Stepwise mutations in an antibody Fv against archaeal ribosomal protein L23

The target is 50S ribosomal protein L23 from Archaea, possibly one domain of it: MVSNKKYKGSKHVLSMKSLIPSHREKRRYLLLKGKDLKKNFTNAIKEFVGILGLSEASPMWVKENIVSVNRKSLDKVKASLAIYSEKIELIKVSGTLKSLN
The binder is an antibody Fv made of VH and VL, and this is the starting design: VH: EVQLQESGPSLVKPSQTLSLTCSVTGDSDTSDWWSWIRKFPGNKLEYMGYIVNIGITLYHPSLKSRISITRDTSKNQYYLQLNSVTTEDTATYYCARGGLEYWGQGTSVTVSS VL: DIVLTQSPATLSVTPGDSVSLSCRASQSIGDALHWYQQKSHESPRLLIKYTSDRLSGIPSRFSGSGSGTDFTLSINSVETEDFGMYFCQQNVVEIRTFGGGTKLEIK

This is the structural model for those sequences.
């Protein structure tokens, strides 16, 4: 959704102001601790909110123990980690990577 | 292992509120995600909604004006309220843990005059 | 809205037969399809997650396959304890939906 898509195709749409970045999704960076983090983090979110919810969170790994997600998904991502059968500890959350000290 | 037990009335009159309790006992991995599902006559299953431990809820859109799912953390109990019931709410009601890997025994509810 | 259509509605077999139960999704759901069994007077039991991941304790005669929109639950050599209802469930969106079920009954 949005964001592209749709866009997709199309959506062409596309009044030309769509090229300015004024509506970029804000990110939150999560410092994690746990076993097999990329697999378990992804599975935790997928299990709780489904494939669509995982896509909306749009996780992007910066390091093996740091991942970013869309801000709008943060509450459900945190809930996903808390309820998952494999322990994934959320150490710190920040709006910027630099602030994760 | 985890045991789930639904309780509540088996007969409710139209326009009344259906109130059910899910009691959780046994060896718990502290799952904080609890769902309600109902099975209509004819074997149709409907996911009604969930609550997670910190109070986030989600409800099926068709029930959103009538449903409430709540929790009492001190009793490890989870509650379903469904307001303004009609005969179409006649079903077996289940509570389930997490991604629906553990279901309670179910409780049969008839809505009738 | 993701609709799951199960077929056949009823499948009558003799113990020892091998059978396949179909679940078809109205749009692609990747591998996010789970299978449940519900015997008479019991609650649903999760058999298989994500198309083919059989849960611990589920007999190896149960297997799942498929992707996208077309999914199959296979039971090799049906045993008398296997008769009952089978449901598929999608895990694409938070409001889960289930198929209408296939009744597996003795011939």
């Amino acid at each position: 959704m949005v964001s592209n898509k749709k866009y997709k195709g199309s959506k062409h749409v596309l009044s030309m102001k769509s090229l300015i970045p004024s509506h970029r999704e804000k990110r939150r960076y999560l410092l994690l601790k746990g076993k097999d983090l990329k697999k378990n983090f992804t599975n935790a979110i997928k299990e709780f909110v489904g494939i669509l919810g995982l896509s909306e969170a749009s996780p992007m790994w910066v390091k093996e123990n740091i991942v970013s997600v869309n801000r709008k998904s943060l509450d459900k991502v945190k809930a996903s980690l808390a309820i998952y059968s494999e322990k994934i500890e959320l150490i710190k959350v920040s709006g910027t990577l630099k602030s994760l000290n | 292992e985890v045991q789930l037990q639904e309780s509540g009335p088996s007969l409710v009159k139209p326009s009344q509120t259906l109130s059910l309790t899910c009691s959780v006992t046994g060896d718990s991995d502290t799952s904080d995600w609890w769902s309600w599902i109902r099975k209509f006559p004819g074997n149709k299953l409907e996911y009604m909604g969930y609550i997670v431990n910190i109070g986030i809820t989600l409800y099926h859109p068709s029930l959103k004006s009538r449903i409430s799912i709540t929790r009492d953390t001190s009793k490890n109990q989870y509650y379903l309220q469904l307001n303004s019931v009609t005969t179409e709410d006649t079903a077996t009601y289940y509570c389930a843990r997490g991604g629906l890997e553990y279901w309670g025994q179910g409780t049969s509810v008839t809505v009738s005059s | 809205d993701i609709v799951l259509t199960q077929s056949p509605a009823t499948l009558s077999v003799t113990p020892g037969d091998s059978v396949s139960l179909s679940c078809r999704a109205s749009q692609s759901i990747g591998d996010a399809l789970h299978w449940y069994q519900q015997k008479s007077h019991e609650s649903p039991r999760l058999l298989i997650k994500y198309t083919s991941d059989r849960l611990s304790g589920i007999p190896s005669r149960f297997s799942g396959s498929g992707s996208g929109t077309d999914f199959t639950l296979s039971i090799n050599s049906v045993e008398t304890e296997d008769f009952g209802m089978y449901f598929c469930q999608q895990n694409v969106v938070e409001i889960r939906t289930f198929g209408g079920g296939t009744k597996l009954e003795i011939k």

Residues are numbered sequentially along each chain. The site on the target is mostly helical. One stretch runs from K46 to L52, with G50 in a loop, and the other includes D75, K76, A79 and I83. Greasy side chains (F48, V49, I51, L52, A79, I83) sit among charged ones (K46, E47, D75, K76). In the starting design, VH W33, Y50 and V52 cover F48, while VL D31, K49 and E94 form salt bridges with K46, E47 and K76. Structures and outcomes here are all computed, not measured, so whether any of these designs binds is unknown.

The first step starts from that design as the current lead. VL V92, in CDR-L3, hydrogen-bonds through its backbone to the backbones of I51 and L52. Does VL V92F favour binding or disfavour it? Favours it, according to the prediction, and F92 enters the lead. The backbone bonds stay, and the new side chain also rests against I51. A likely reason is that a larger, aromatic side chain buries more greasy surface.

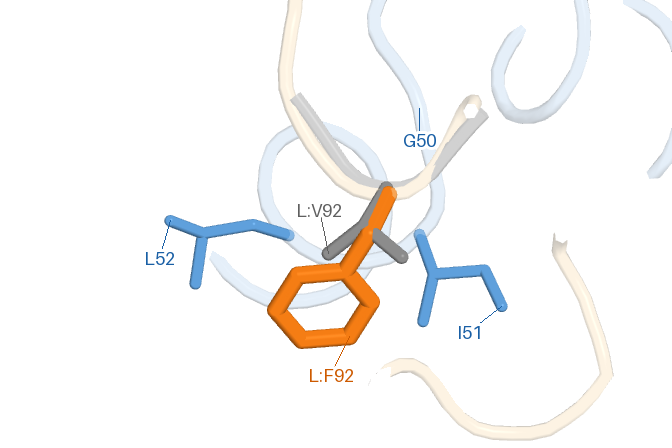
VL V92F near target residues G50, I51 and L52, with the old side chain gray, the new one orange and the target blue. Only one of the repeated predictions is pictured each time, with dashes for its possible hydrogen bonds; the description keeps to bonds found in a majority of the models.

The next step joins VH L58P + VL Y50G. L58, in CDR-H2, only comes near K76; Y50, in CDR-L2, lies against K46. Does the pair bring about stronger binding than the current lead? No, predicted binding weakens greatly, and the lead stands. Neither new residue keeps a steady contact, and VL D31 loses its salt bridge with K46. Glycine has no side chain to cover K46, which may contribute, but the two effects can't be separated.

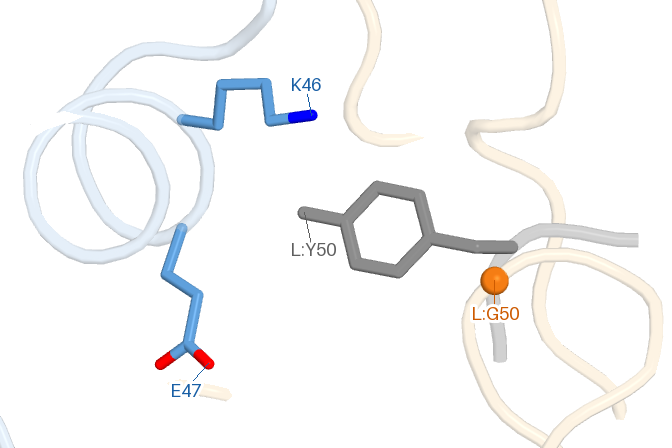
VL Y50G near target residues K46 and E47.

Now take VH I56M + VL F92Y. I56, in CDR-H2, touches D75; F92 is the residue gained earlier, resting on I51. How does this variant fare against the current lead? It fares better in the prediction, and both mutations are kept. M56 reaches F48, D75, K76 and A79, while Y92 keeps its backbone bonds and covers L52 as well as I51. The wider contact probably helps, though the pair doesn't show which mutation matters more.

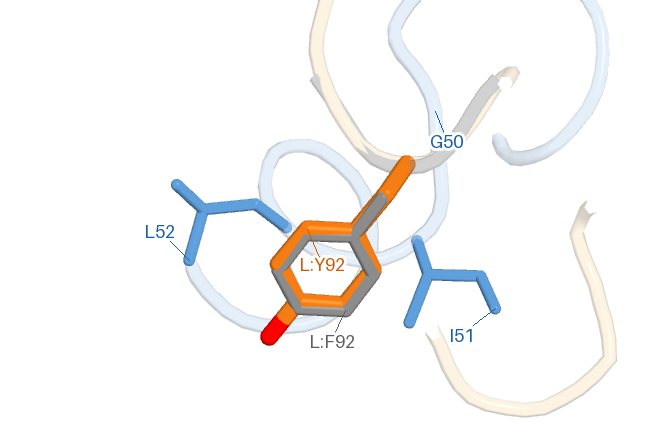
VL F92Y near target residues G50, I51 and L52.

VH Y50K + VL E94I comes next. VH Y50, in CDR-H2, packs against F48; VL E94, in CDR-L3, touches V49 and forms a salt bridge with K76. What does the pair do to the binder's affinity for the target? Lowers it, by a large predicted margin, so the lead is unchanged. K50 still covers F48 and its side chain bonds to the F48 backbone. I94 touches V49 and K76 but, being uncharged, can't keep the salt bridge, a plausible part of the loss.

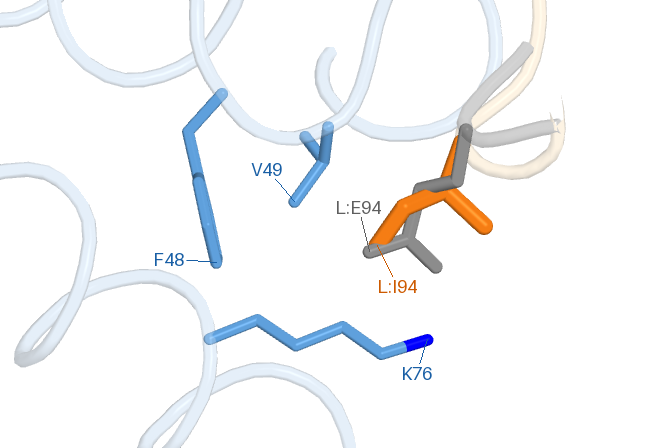
VL E94I near target residues F48, V49 and K76.

The following step is VL D31S + Y50D. D31, in CDR-L1, pairs its negative charge with K46, and Y50 lies on the same lysine. If both mutations went in, would the complex be more or less stable? Less stable, the model suggests, and the lead stays put. S31 is merely near I51 and D50 merely near K46, while VL K49 loses its salt bridge with E47. Moving the acid from 31 to 50 apparently doesn't restore the charge pairing.

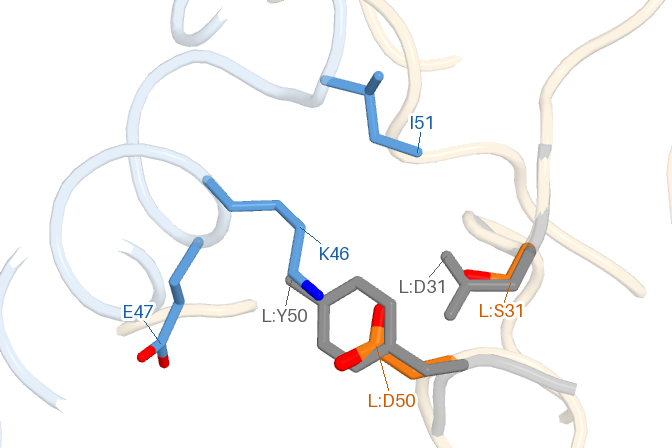
VL D31S and Y50D near target residues K46, E47 and I51.

VH Y50F + N53R stays within CDR-H2. Y50 packs against F48, and N53 has no steady contact with the target. Does this variant enhance binding? No, it is predicted to reduce it severely, and neither mutation is adopted. F50 still covers F48 and R53 still touches nothing steadily, so the contacts don't explain the drop.

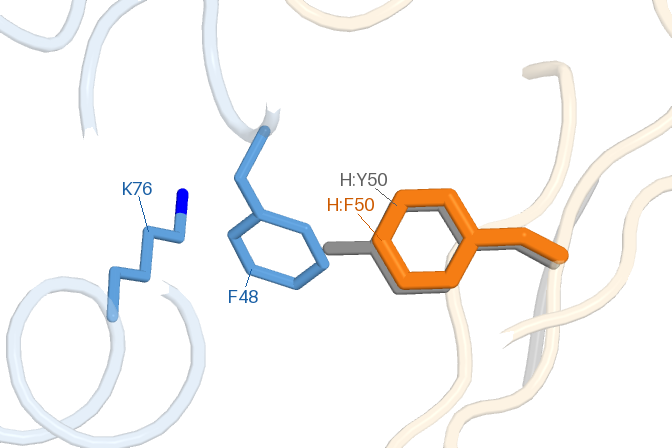
VH Y50F near target residues F48 and K76.

The next step changes three residues: VH W33V + VL E94S + VL R96Y. W33, in CDR-H1, covers E47, F48 and I83. E94 holds K76 by charge, and the side chain of R96 bonds to the backbones of E47 and F48. Do these mutations together favour binding or disfavour it? Disfavour it, strongly, in the prediction; the lead remains. The model can't place the three new residues reliably, so their contacts can't be read. Losing a large aromatic and two charged side chains at once is a reasonable suspect.

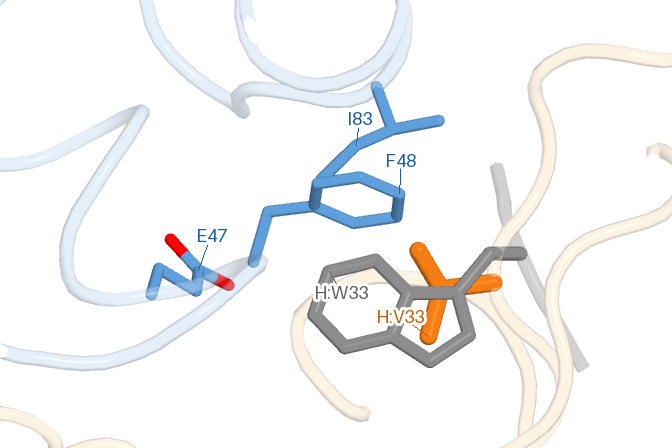
VH W33V near target residues E47, F48 and I83.

VL I95L is a small change in CDR-L3, at a residue with no steady target contact. Does it bring about stronger binding than the current lead? No; predicted binding about matches the lead, which is retained. L95 makes no steady contact either, although neighbouring E94 gains a backbone-to-backbone hydrogen bond with V49. Swapping one greasy side chain for another of equal size, away from the target, would be expected to matter little.

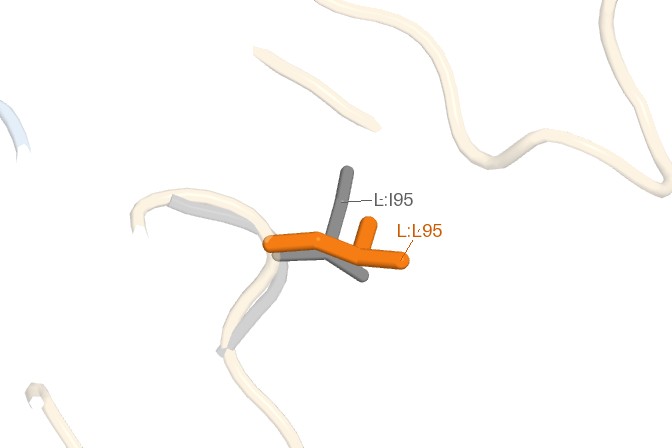
VL I95L, with no target residue close enough to be drawn.

VH S31I + VH W33R + VL R96V is another triple. S31 sits near I83, W33 covers E47, F48 and I83, and R96 bonds to the backbones of E47 and F48. How does the variant fare beside the current lead? About equally, by prediction, and the lead is kept. R33 now packs on F48 and its side chain bonds to the backbones of E47 and F48, while V96 has no steady contact. One arginine may be standing in for the other, offsetting other lost contacts.

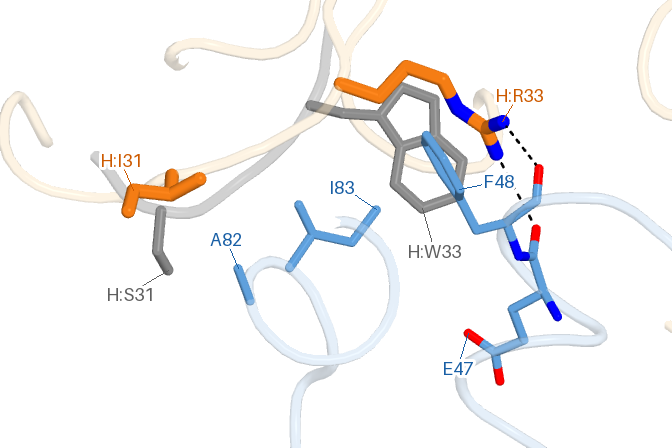
VH W33R and S31I near target residues E47, F48, A82 and I83.

Next comes VH W33F + VL Y50E + VL V93M. W33 makes the contacts just described, Y50 lies on K46, and V93, in CDR-L3, packs against L52. What does the triple do to affinity? Lowers it greatly, the prediction says, and nothing is carried forward. F33 keeps F48 and I83 but loses E47; E50 gains a salt bridge with K46; M93 only skims V49 and L52. The new charge pair evidently doesn't make up for the rest, though no single culprit can be named.

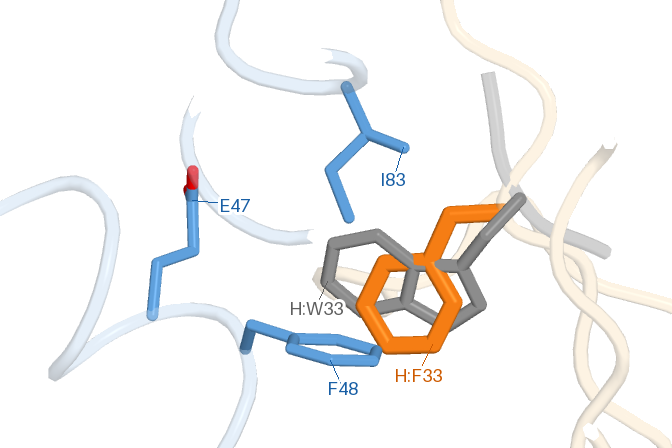
VH W33F near target residues E47, F48 and I83.

VL E94Y is tested alone. E94 touches V49 and forms the salt bridge with K76. With this mutation, would the complex be more or less stable? Far less stable, by prediction, so E94 stays. Y94 can't be placed with confidence, so its contacts are uncertain. Still, tyrosine has no negative charge to offer K76, and here no other mutation shares the blame.

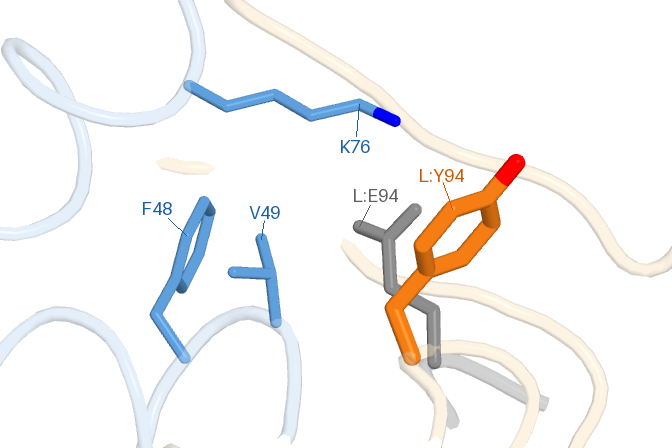
VL E94Y near target residues F48, V49 and K76.

VH I54F + VL Y50I follows. I54, in CDR-H2, lies near A79 without firm contact, and Y50 covers K46. Does the variant enhance binding? No, predicted binding is essentially unaltered, and the lead is unchanged. F54 now packs on A79 and VH D32 on I83, but I50 has no steady contact, and VL D31 and K49 lose their salt bridges. The greasy gains may roughly balance those losses.

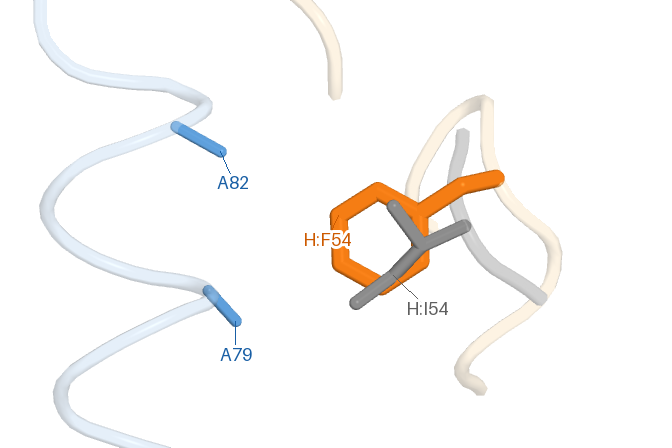
VH I54F near target residues A79 and A82.

The next triple is VH G55R + VL D53N + VL V93T. G55, in CDR-H2, and D53, in CDR-L2, have no steady contact, while V93 packs against L52. Is binding favoured or disfavoured? Favoured, the model predicts, and all three mutations join the lead. R55 and N53 still touch nothing steadily, and T93 only grazes V49 and L52. E94 adds packing on K76, but the contacts don't clearly account for the gain, nor say which mutation brings it.

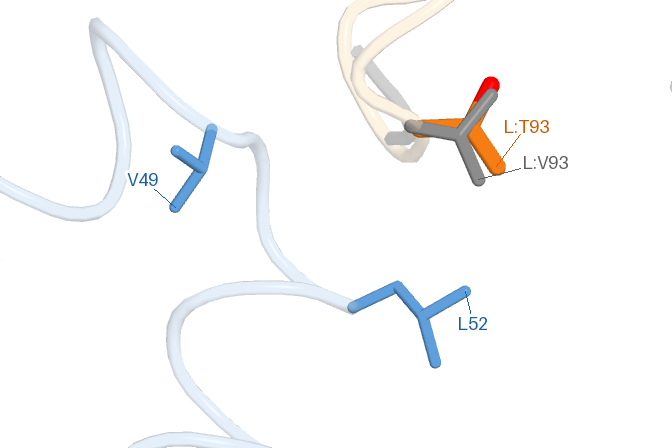
VL V93T near target residues V49 and L52.

From this new lead, try VL D31E + E94Y. D31 holds K46 by a salt bridge; E94 does the same with K76 and also packs on V49 and K76. Does the pair give stronger binding than the lead? No, binding is predicted to weaken sharply, and the lead holds. E31 finds no steady contact, though it has the same charge as D31, and Y94 packs on Y7 and V49. Both salt bridges are gone, which probably hurts.

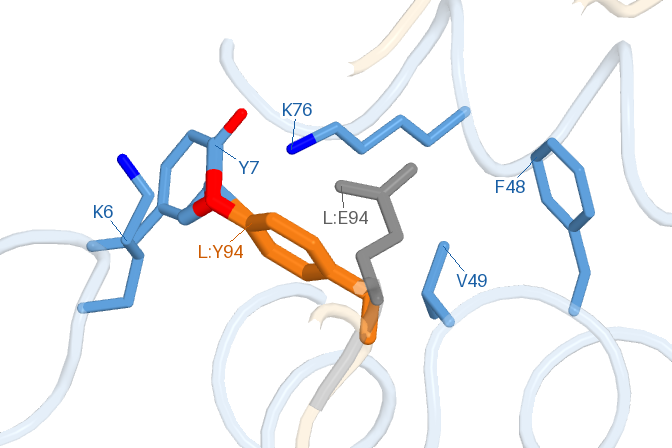
VL E94Y near target residues K6, Y7, F48, V49 and K76.

VH M56Y + VL Y50Q revisits two positions. M56 touches F48, D75, K76 and A79, and Y50 lies on K46. How does the variant fare against the current lead? Much worse in the prediction, so both residues stay as they were. Y56 keeps only F48, and Q50 is merely close to K46. The reduced contact on both chains likely contributes, in shares that can't be told apart.

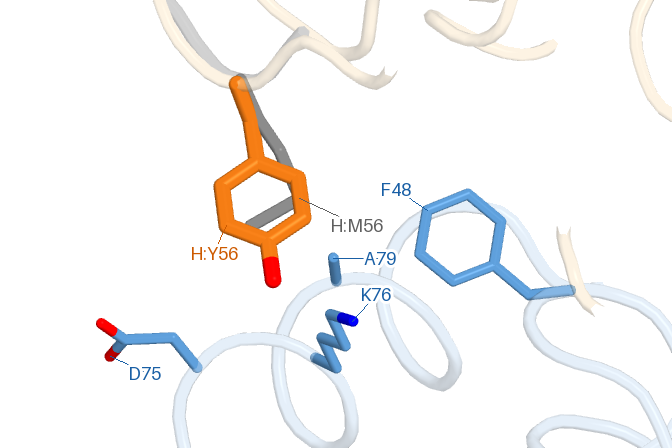
VH M56Y near target residues F48, D75, K76 and A79.

VH D32T alters a CDR-H1 residue that lies near I83 without a firm hold. What does it do to affinity? Nothing meaningful; predicted affinity holds steady, and D32 remains. T32 sits near I83 in the same loose way, while VL T93 now packs on L52. With so little contact before or after, a small effect is unsurprising.

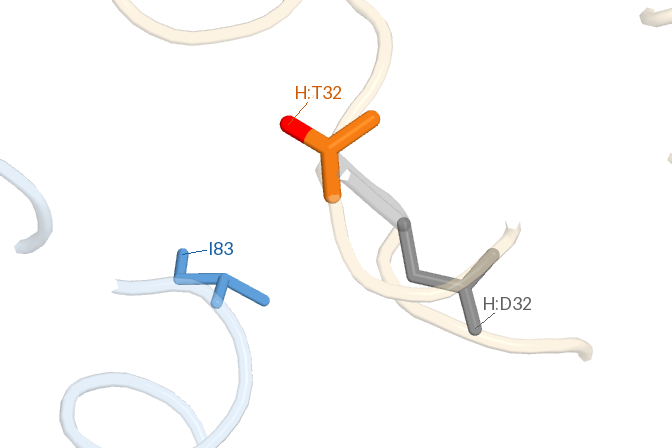
VH D32T near target residue I83.

The best design overall is therefore the lead set by VH G55R + VL D53N + VL V93T, which also carries VH I56M and VL V92Y (reached through F92). It is predicted to be far better than the starting design: VH: EVQLQESGPSLVKPSQTLSLTCSVTGDSDTSDWWSWIRKFPGNKLEYMGYIVNIRMTLYHPSLKSRISITRDTSKNQYYLQLNSVTTEDTATYYCARGGLEYWGQGTSVTVSS VL: DIVLTQSPATLSVTPGDSVSLSCRASQSIGDALHWYQQKSHESPRLLIKYTSNRLSGIPSRFSGSGSGTDFTLSINSVETEDFGMYFCQQNYTEIRTFGGGTKLEIK

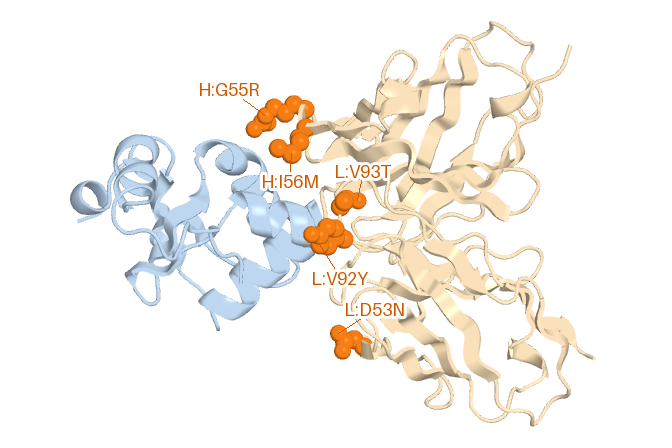
The whole final complex, target pale blue and binder pale orange, with side chains that differ from the start as orange spheres.

What does this target want from a binder? The clearest preference is for an acid at VL 94, facing K76: tyrosine alone there is predicted to be far worse, and isoleucine, serine and a second tyrosine all appear in failing combinations. At VL 92, over I51 and L52, the predictions favor an aromatic: phenylalanine helps by itself, and tyrosine is part of a later gain. At VH 56, methionine, long and flexible, comes with a gain, while tyrosine comes with a large loss, each in company.

Other lessons are looser. VL D31 pairs with K46, and both replacements, serine and even glutamate, sit in weaker variants. VL Y50 seems best left alone: glycine, aspartate, glutamate and glutamine all accompany losses, though isoleucine accompanies no change. VH Y50 is also safest kept, since lysine and phenylalanine both occur in much weaker pairs. At VH 33, which covers F48, valine and phenylalanine go with large losses, yet arginine is tolerated in one triple, so tryptophan isn't strictly required. VL R96 is similar: valine passes in that same triple, tyrosine fails in another.

Overall, the predictions favor greasy or aromatic cover over F48, I51 and L52, with acids set against K46 and K76. They advise against giving up the charge at VL 94, and against assuming that a new salt bridge will pay for lost contacts elsewhere.